The target is an AA1-like domain-containing protein from the Helotiales, an order of fungi. Its binding site is a face of beta strands edged by loops, with nonpolar, polar and charged side chains.

Target sequence: MHSTGLFVLALSAISSALPTITPRNNCKNPSTFTVNGFTTFTPAEGNTEHPAAVFFTISDDRNLGRVSCSRTGDITSKDAATCSDETTVFKWTGGALTVGETYDSCPDLVTVQTFGDIQLSLNCYPSVPPMPNGYGTQCQTPTGQVSGLFSRSQF

Starting minibinder: SEEEIAELKKALRIIDFQIDINEIMIKLFKGDPEKKERFENFKERAEVLYEEYEEALEKAEAAAQ

The binder lays two helices on this face. The first crosses the target's Val89, Lys91 and Phe115, and the second runs past Thr111 and the final residues, Gln154 and Phe155. Below, residues numbered up to 65 are the binder's, and higher numbers are the target's.

Nothing here is measured in a lab: structures and effects alike are computed. Each variant is built on the best design so far and compared with it, and its swaps carry forward only if it wins.

Problem: Does swapping phenylalanine 42 to proline and tyrosine 53 to methionine enhance binding?

Solution: No, it reduces predicted binding. Phe42 rests against Thr111, Gln113, Gln154 and Phe155, while proline reaches only Phe155 and tends to disrupt helices. Position 53 has no lasting contact either way, so proline is the likelier cause.

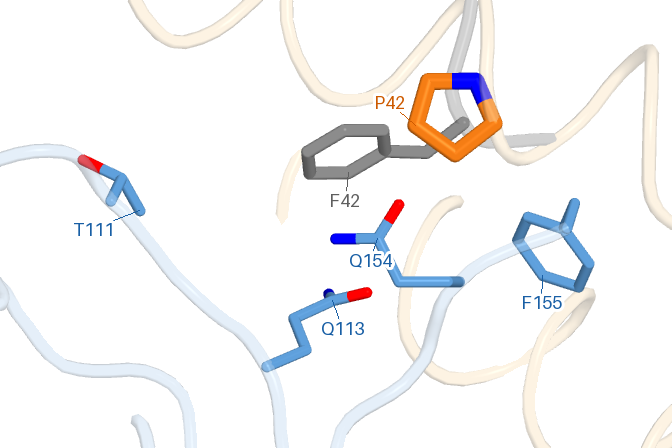
Phenylalanine 42 to proline, with the old side chain gray, the new one orange, and target residues Thr111, Gln113, Gln154 and Phe155 blue. Here and below, any dashes link polar atoms that lie close in one sampled model; only those that persist from model to model count as bonds in the text.

Problem: Does swapping phenylalanine 17 to tryptophan and glutamine 18 to leucine impair binding?

Solution: Yes, modelled binding is badly impaired. Trp17 keeps much of the patch around Val89 but misses Val99 and Gly100, and Leu18 gives up Arg152 and the hydrogen bond to Gln154. Salt bridges from Arg13 to Asp117 and Asp16 to Lys91 also break, perhaps because the larger ring props up the helix.

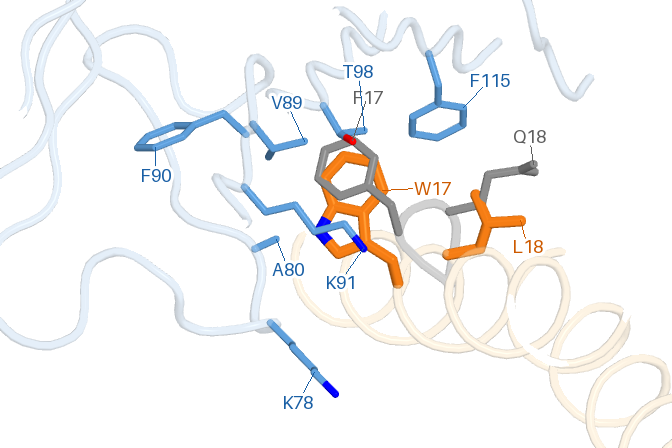
Phenylalanine 17 to tryptophan and glutamine 18 to leucine, near target Val89, Lys91 and Phe115.

Problem: What does swapping isoleucine 14 to aspartate and asparagine 22 to arginine do to affinity?

Solution: It is predicted to lower it. Asp14 forms a salt bridge with Arg152, but Arg22 drops asparagine's hydrogen bond to Gln113. The binder shifts, gaining contact with Phe155 and losing the Arg13 and Asp16 salt bridges, apparently a poor trade.

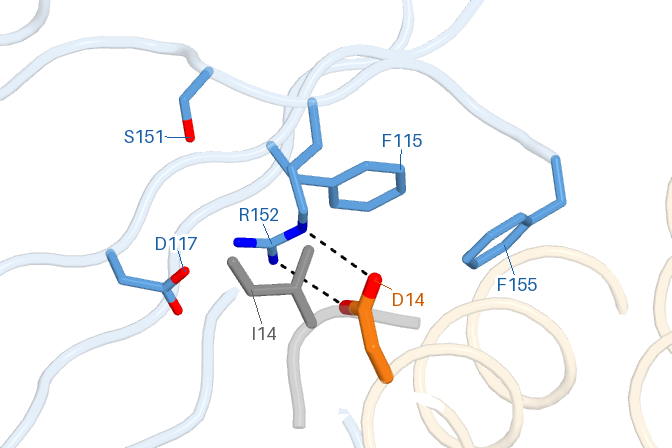
Isoleucine 14 to aspartate, near target Asp117, Arg152 and Phe155.

Problem: Does swapping phenylalanine 42 to tryptophan and glutamate 52 to glutamine enhance binding?

Solution: Yes, it enhances predicted binding, and both swaps are kept. Trp42 retains phenylalanine's neighbors and adds Val112, although Arg45 loses its hydrogen bond to the Phe155 backbone. With position 52 making no consistent contact, the broader ring probably explains the gain.

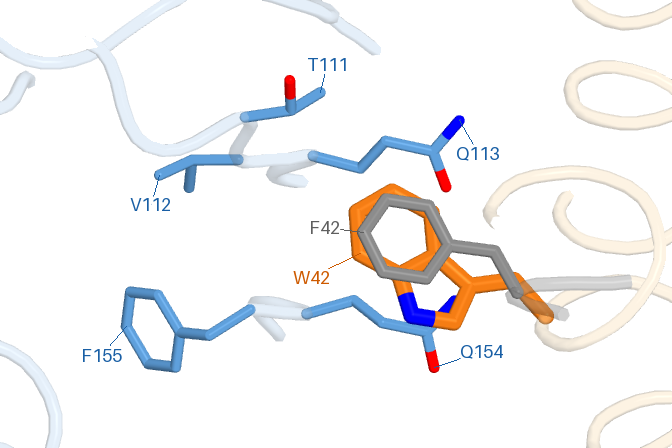
Phenylalanine 42 to tryptophan, near target Thr111, Val112, Gln113 and Phe155.

Problem: Does swapping phenylalanine 39 to leucine and tyrosine 53 to tryptophan impair binding?

Solution: Yes, computed binding is impaired. Phe39 covers Thr102 and Thr111, whereas leucine only grazes Gln113. Trp53 loses just a faint contact with Arg152, so the loss of a ring across the threonines looks more important.

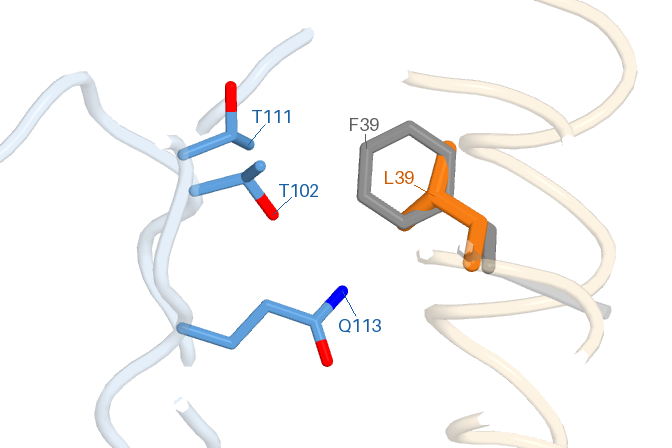
Phenylalanine 39 to leucine, near target Thr102, Thr111 and Gln113.

Problem: What does swapping alanine 11 to tryptophan and glutamine 18 to tyrosine do to affinity?

Solution: It leaves predicted affinity about unchanged, so neither swap is kept. Tyr18 trades Phe115 for Phe155 and a hydrogen bond to Gln113, while Trp11 merely brushes Phe115. Losses elsewhere, including Ile14 against Arg152, may offset the gains.

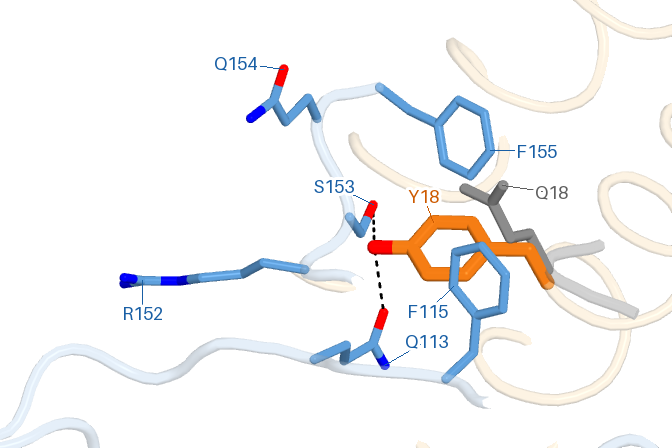
Glutamine 18 to tyrosine, near target Gln113, Phe115 and Phe155.

Problem: Does swapping asparagine 22 to glutamate and methionine 25 to lysine enhance binding?

Solution: No, predicted binding falls sharply, and the binder cannot be placed reliably. In the best design so far, Asn22 hydrogen-bonds to Gln113 and Met25 lies on Thr87 and Thr102. Burying charges against these neutral partners is probably costly.

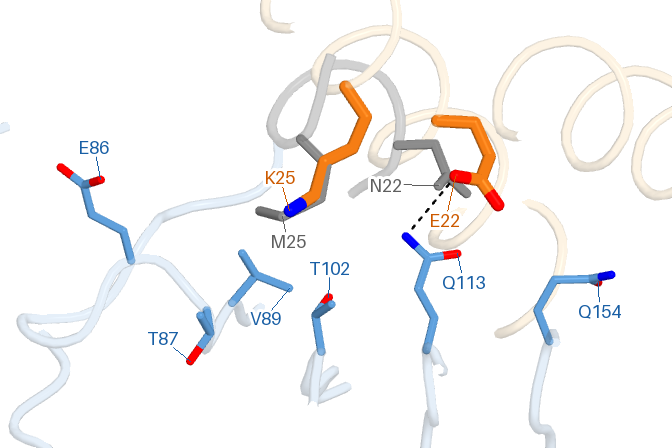
Asparagine 22 to glutamate and methionine 25 to lysine, near target Thr87, Thr102 and Gln113.

Problem: Does swapping aspartate 16 to serine, arginine 38 to glutamate and phenylalanine 39 to tyrosine impair binding?

Solution: Yes, severely in the prediction, which yields no trustworthy complex. The swaps remove a salt bridge partner for Lys91, reverse a charge beside Thr111, and add a hydroxyl to the ring over Thr102. Any of these could contribute.

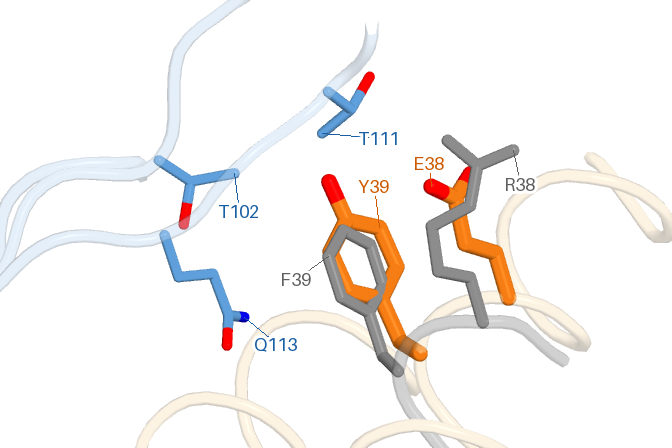
Arginine 38 to glutamate and phenylalanine 39 to tyrosine, near target Thr102, Thr111 and Gln113.

Problem: What does swapping lysine 10 to valine and phenylalanine 17 to leucine do to affinity?

Solution: It raises predicted affinity, and both swaps carry forward. Val10 touches Asp117, as lysine does. Leu17 lets go of Ala80, Gly100 and Phe115 but holds Val89, Phe90, Lys91, Thr98 and Val99, while Asp20 gains a hydrogen bond to the Ala80 backbone. The smaller side chain may let the helix settle better, though Val10 could share the credit.

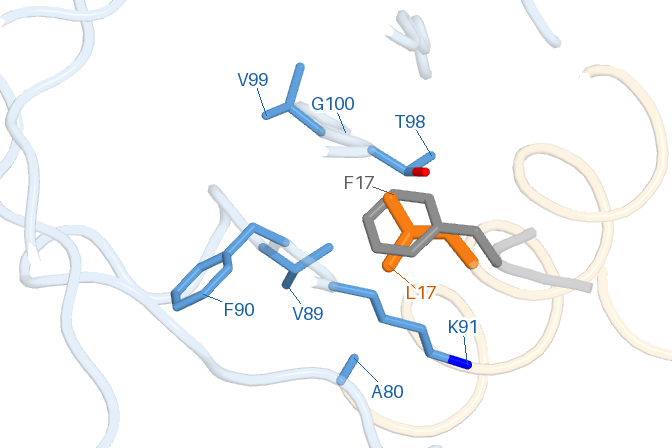
Phenylalanine 17 to leucine, near target Val89, Phe90, Lys91 and Thr98.

Problem: Does swapping isoleucine 24 to methionine, leucine 28 to methionine and arginine 38 to lysine enhance binding?

Solution: No, it reduces modelled binding. Each position keeps its partner (Thr82, Glu86 and Thr111, respectively), and Met24 adds Ala80. However, Ile21 leaves Gly100 and Glu101, and Met25 leaves Thr87, suggesting that even conservative swaps can loosen their neighbors.

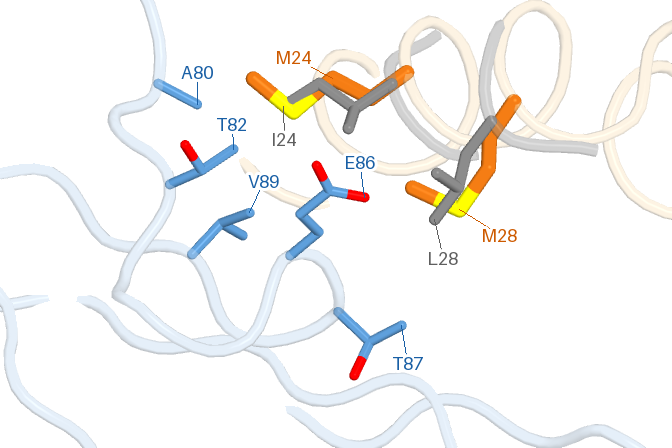
Isoleucine 24 and leucine 28 to methionine, near target Ala80, Thr82 and Glu86.

Problem: Does swapping glutamine 18 to tryptophan and aspartate 20 to phenylalanine impair binding?

Solution: Yes, predicted binding is greatly impaired. The binder shifts, and neither ring finds a stable partner. Gone are Gln18's hydrogen bonds to Arg152 and Gln154, and Asp20's bonds to Lys91 and the Ala80 backbone. Phenylalanine has neither the charge nor the oxygens to stand in for aspartate.

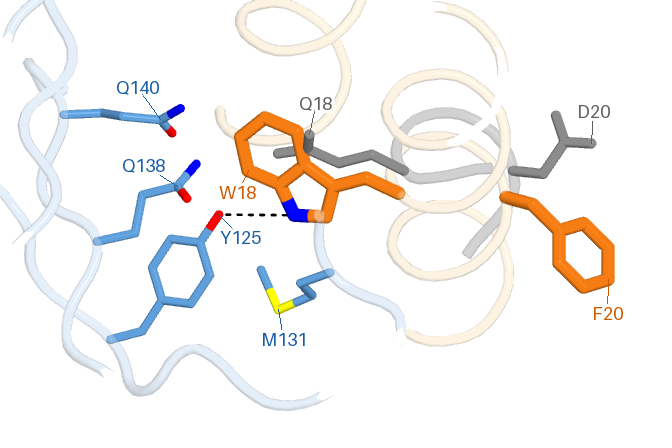
Glutamine 18 to tryptophan and aspartate 20 to phenylalanine, with the old binder overlaid on the new pose near target Tyr125, Met131, Gln138 and Gln140.

Problem: What does swapping lysine 35 to glutamine, arginine 38 to glutamate and leucine 49 to aspartate do to affinity?

Solution: It lowers expected affinity steeply, leaving no dependable structure to inspect. Beforehand, Arg38 bonds to the Thr111 backbone, Lys35 skims Asp104, and Leu49 skims Arg152. The second helix becomes much more negative, which may be unwelcome near Asp104.

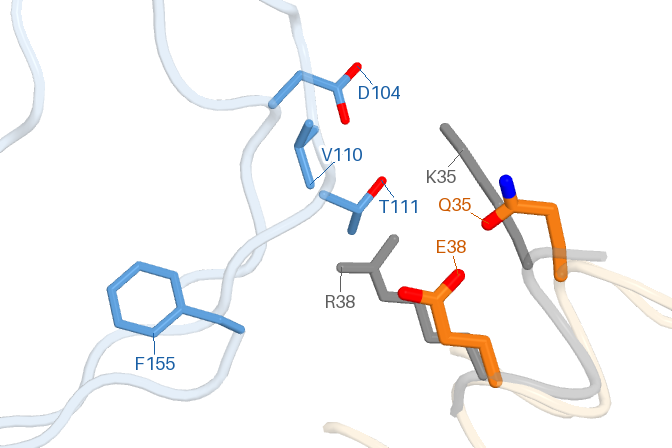
Lysine 35 to glutamine and arginine 38 to glutamate, overlaid on the earlier pose near target Asp104 and Thr111.

Problem: Does swapping valine 10 to serine, glutamine 18 to asparagine and glutamate 55 to alanine enhance binding?

Solution: No, predicted binding is essentially unaltered, and the swaps are dropped. Ser10 hydrogen-bonds to Asp117, while the shorter Asn18 keeps Phe115 and Gln154 but loses Arg152. Position 55 stays out of steady contact. Small gains and losses seem to cancel.

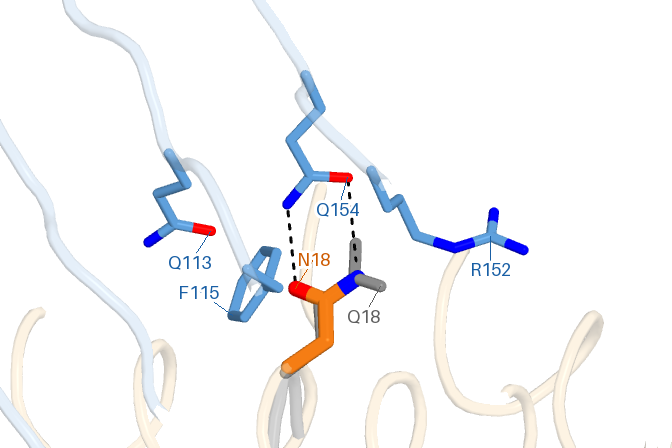
Glutamine 18 to asparagine, near target Phe115, Arg152 and Gln154.

Problem: Does swapping isoleucine 14 to leucine and leucine 17 to tyrosine impair binding?

Solution: Yes, computed binding suffers heavily, and the binder's position becomes uncertain. Ile14 normally fits against Phe115, Asp117 and Arg152, where different branching might matter. Tyr17 brings bulk and a hydroxyl to the patch around Val89 and, like tryptophan earlier, may be too large.

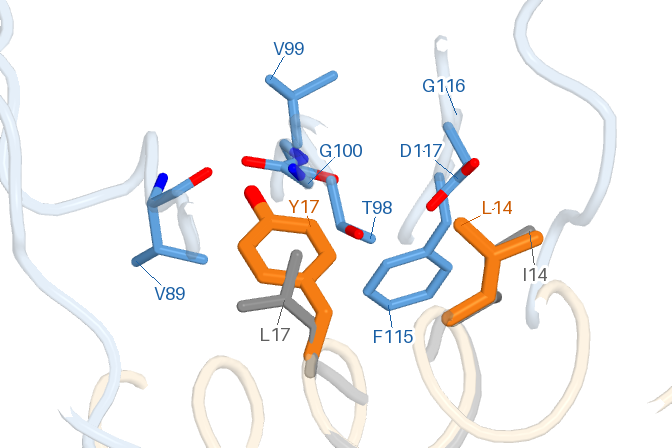
Isoleucine 14 to leucine and leucine 17 to tyrosine, overlaid on the earlier pose near target Val89, Thr98 and Phe115.

Problem: What does swapping valine 10 to aspartate, isoleucine 21 to leucine and arginine 38 to histidine do to affinity?

Solution: It lowers modelled affinity. Asp10 puts a negative charge beside Asp117, Leu21 exchanges Gly100 and Glu101 for Gln113, and His38 loses the hydrogen bond to the Thr111 backbone. Repulsion, altered fit and shorter reach are all plausible causes.

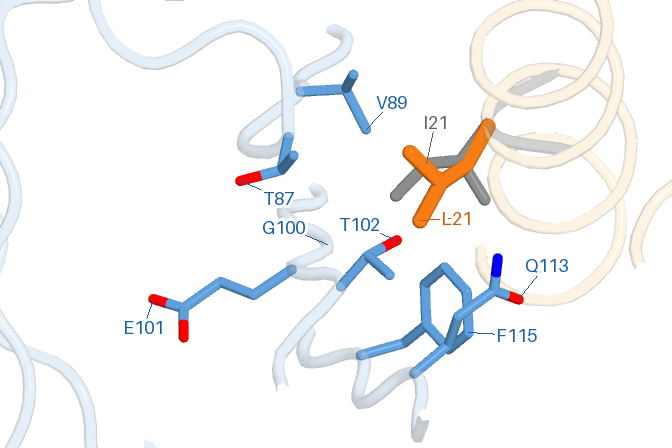
Isoleucine 21 to leucine, near target Val89, Gly100, Gln113 and Phe115.

Problem: Does swapping glutamine 18 to isoleucine, lysine 36 to valine and leucine 49 to glutamine enhance binding?

Solution: Yes, it enhances predicted binding, and all three swaps stay. Ile18 gives up glutamine's hydrogen bonds but nestles against Phe115, Arg152 and Gln154, while Gln49 now hydrogen-bonds to Arg152. Val36 has no regular partner. The benefit may come from adding nonpolar contact while keeping the arginine satisfied.

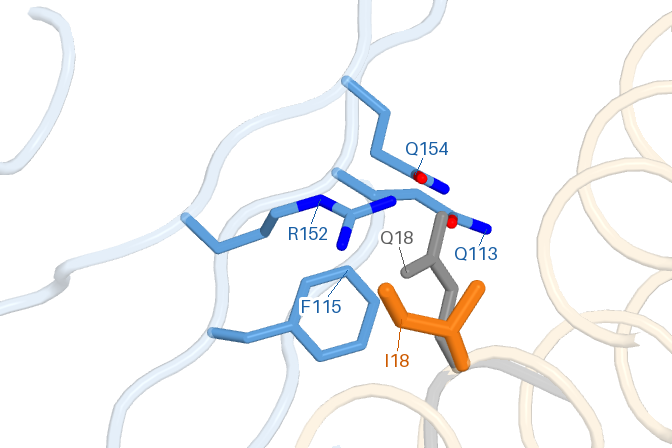
Glutamine 18 to isoleucine, near target Phe115, Arg152 and Gln154.

Problem: Does swapping aspartate 16 to glutamate and aspartate 20 to glycine impair binding?

Solution: Yes, binding is predicted to weaken. The binder adopts a different pose, where neither new residue holds on to the target. Both aspartates normally pair with Lys91, so they probably help orient the helix, which glycine may also destabilize.

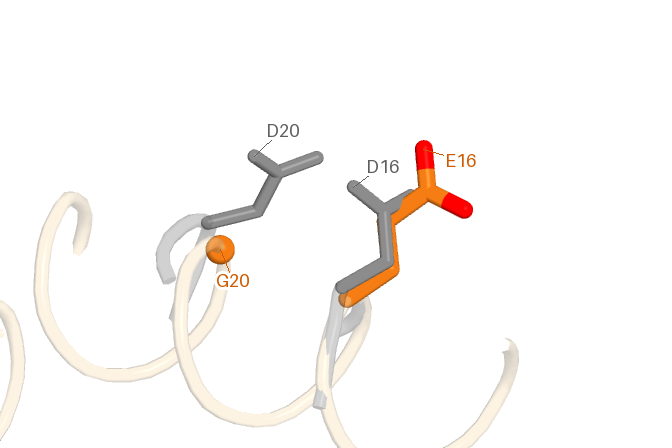
Aspartate 16 to glutamate and aspartate 20 to glycine, with the old binder overlaid on the new pose and no target residue near enough to draw.

Problem: What does swapping aspartate 16 to glutamate, asparagine 22 to serine and phenylalanine 39 to tryptophan do to affinity?

Solution: It greatly lowers predicted affinity, and no convincing arrangement emerges. The swaps keep the broad chemistry facing Lys91, Gln113 and the Thr102 and Thr111 pair, but change side-chain size. Fit may be the issue, though there are no new contacts to confirm it.

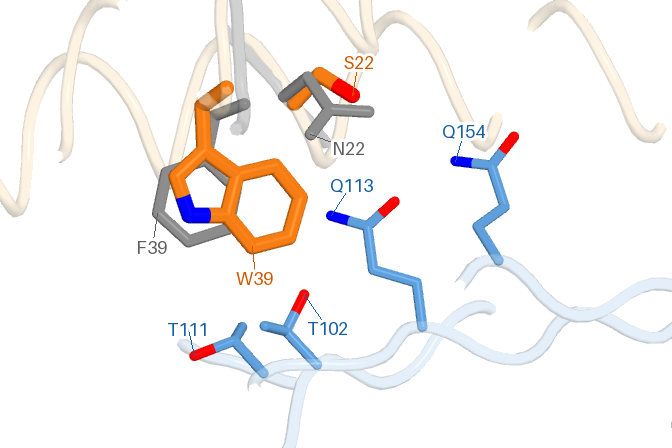
Asparagine 22 to serine and phenylalanine 39 to tryptophan, overlaid on the earlier pose near target Thr102, Thr111 and Gln113.

Problem: Does swapping aspartate 16 to tryptophan, isoleucine 21 to histidine and arginine 38 to tryptophan enhance binding?

Solution: No, expected binding drops far, with no reliable placement. Bulky rings replace a salt bridge to Lys91 and hydrogen bonds to the Thr111 and Phe155 backbones, while polar histidine replaces a nonpolar contact with Val89 and Phe115. Their effects cannot be separated.

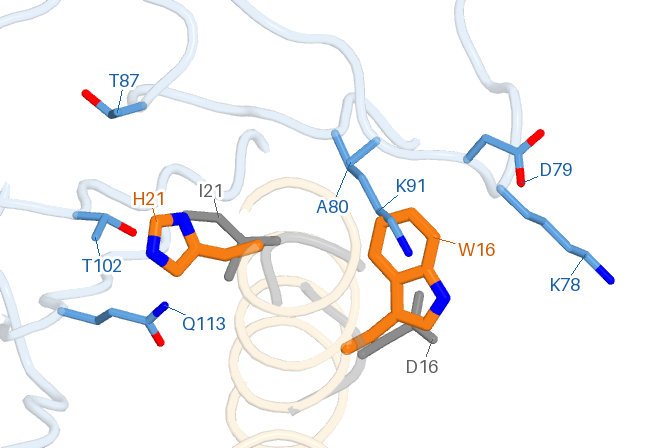
Aspartate 16 to tryptophan and isoleucine 21 to histidine, overlaid on the earlier pose near target Ala80, Lys91 and Thr102.

The best design overall combines lysine 10 to valine, phenylalanine 17 to leucine, glutamine 18 to isoleucine, lysine 36 to valine, phenylalanine 42 to tryptophan, leucine 49 to glutamine and glutamate 52 to glutamine. It is predicted to bind far better than the start, with a confidently modelled interface.

Final sequence: SEEEIAELKVALRIIDLIIDINEIMIKLFKGDPEKVERFENWKERAEVQYEQYEEALEKAEAAAQ

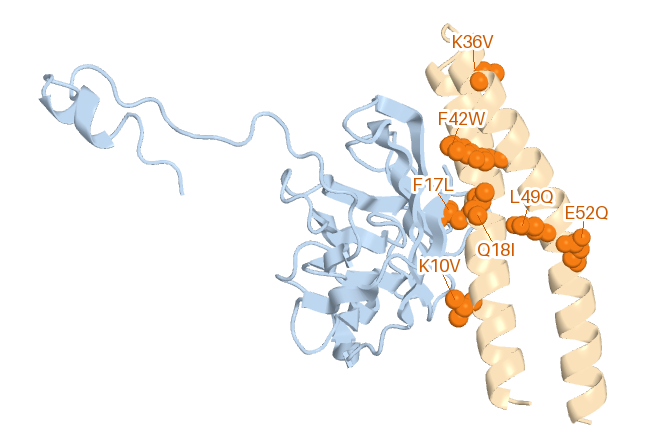
The final complex, with the target pale blue, the binder pale orange, and side chains that differ from the start as orange spheres.

Because the swaps come in groups, each position's preference is an inference. On the first helix, the predictions favor an aliphatic core of Ile14, Leu17, Ile18 and Ile21 over the strands bearing Val89 and Phe115, though position 18 also tolerates glutamine, asparagine and tyrosine. Around that core, they favor Asp16 and Asp20 paired with Lys91, Asn22 bonded to Gln113, and Met25 on Thr87 and Thr102.

On the second helix, they favor Arg38 reaching the target's backbone, Phe39 across Thr102 and Thr111, a broad tryptophan at 42 extending to Val112, and a neutral hydrogen-bonding partner for Arg152 at 49.

The predictions disfavor variants with rings larger than phenylalanine at 17, charges at 22 and 25, acids at 10, 14 or 38, proline at 42, or replacements for the aspartates that hold Lys91.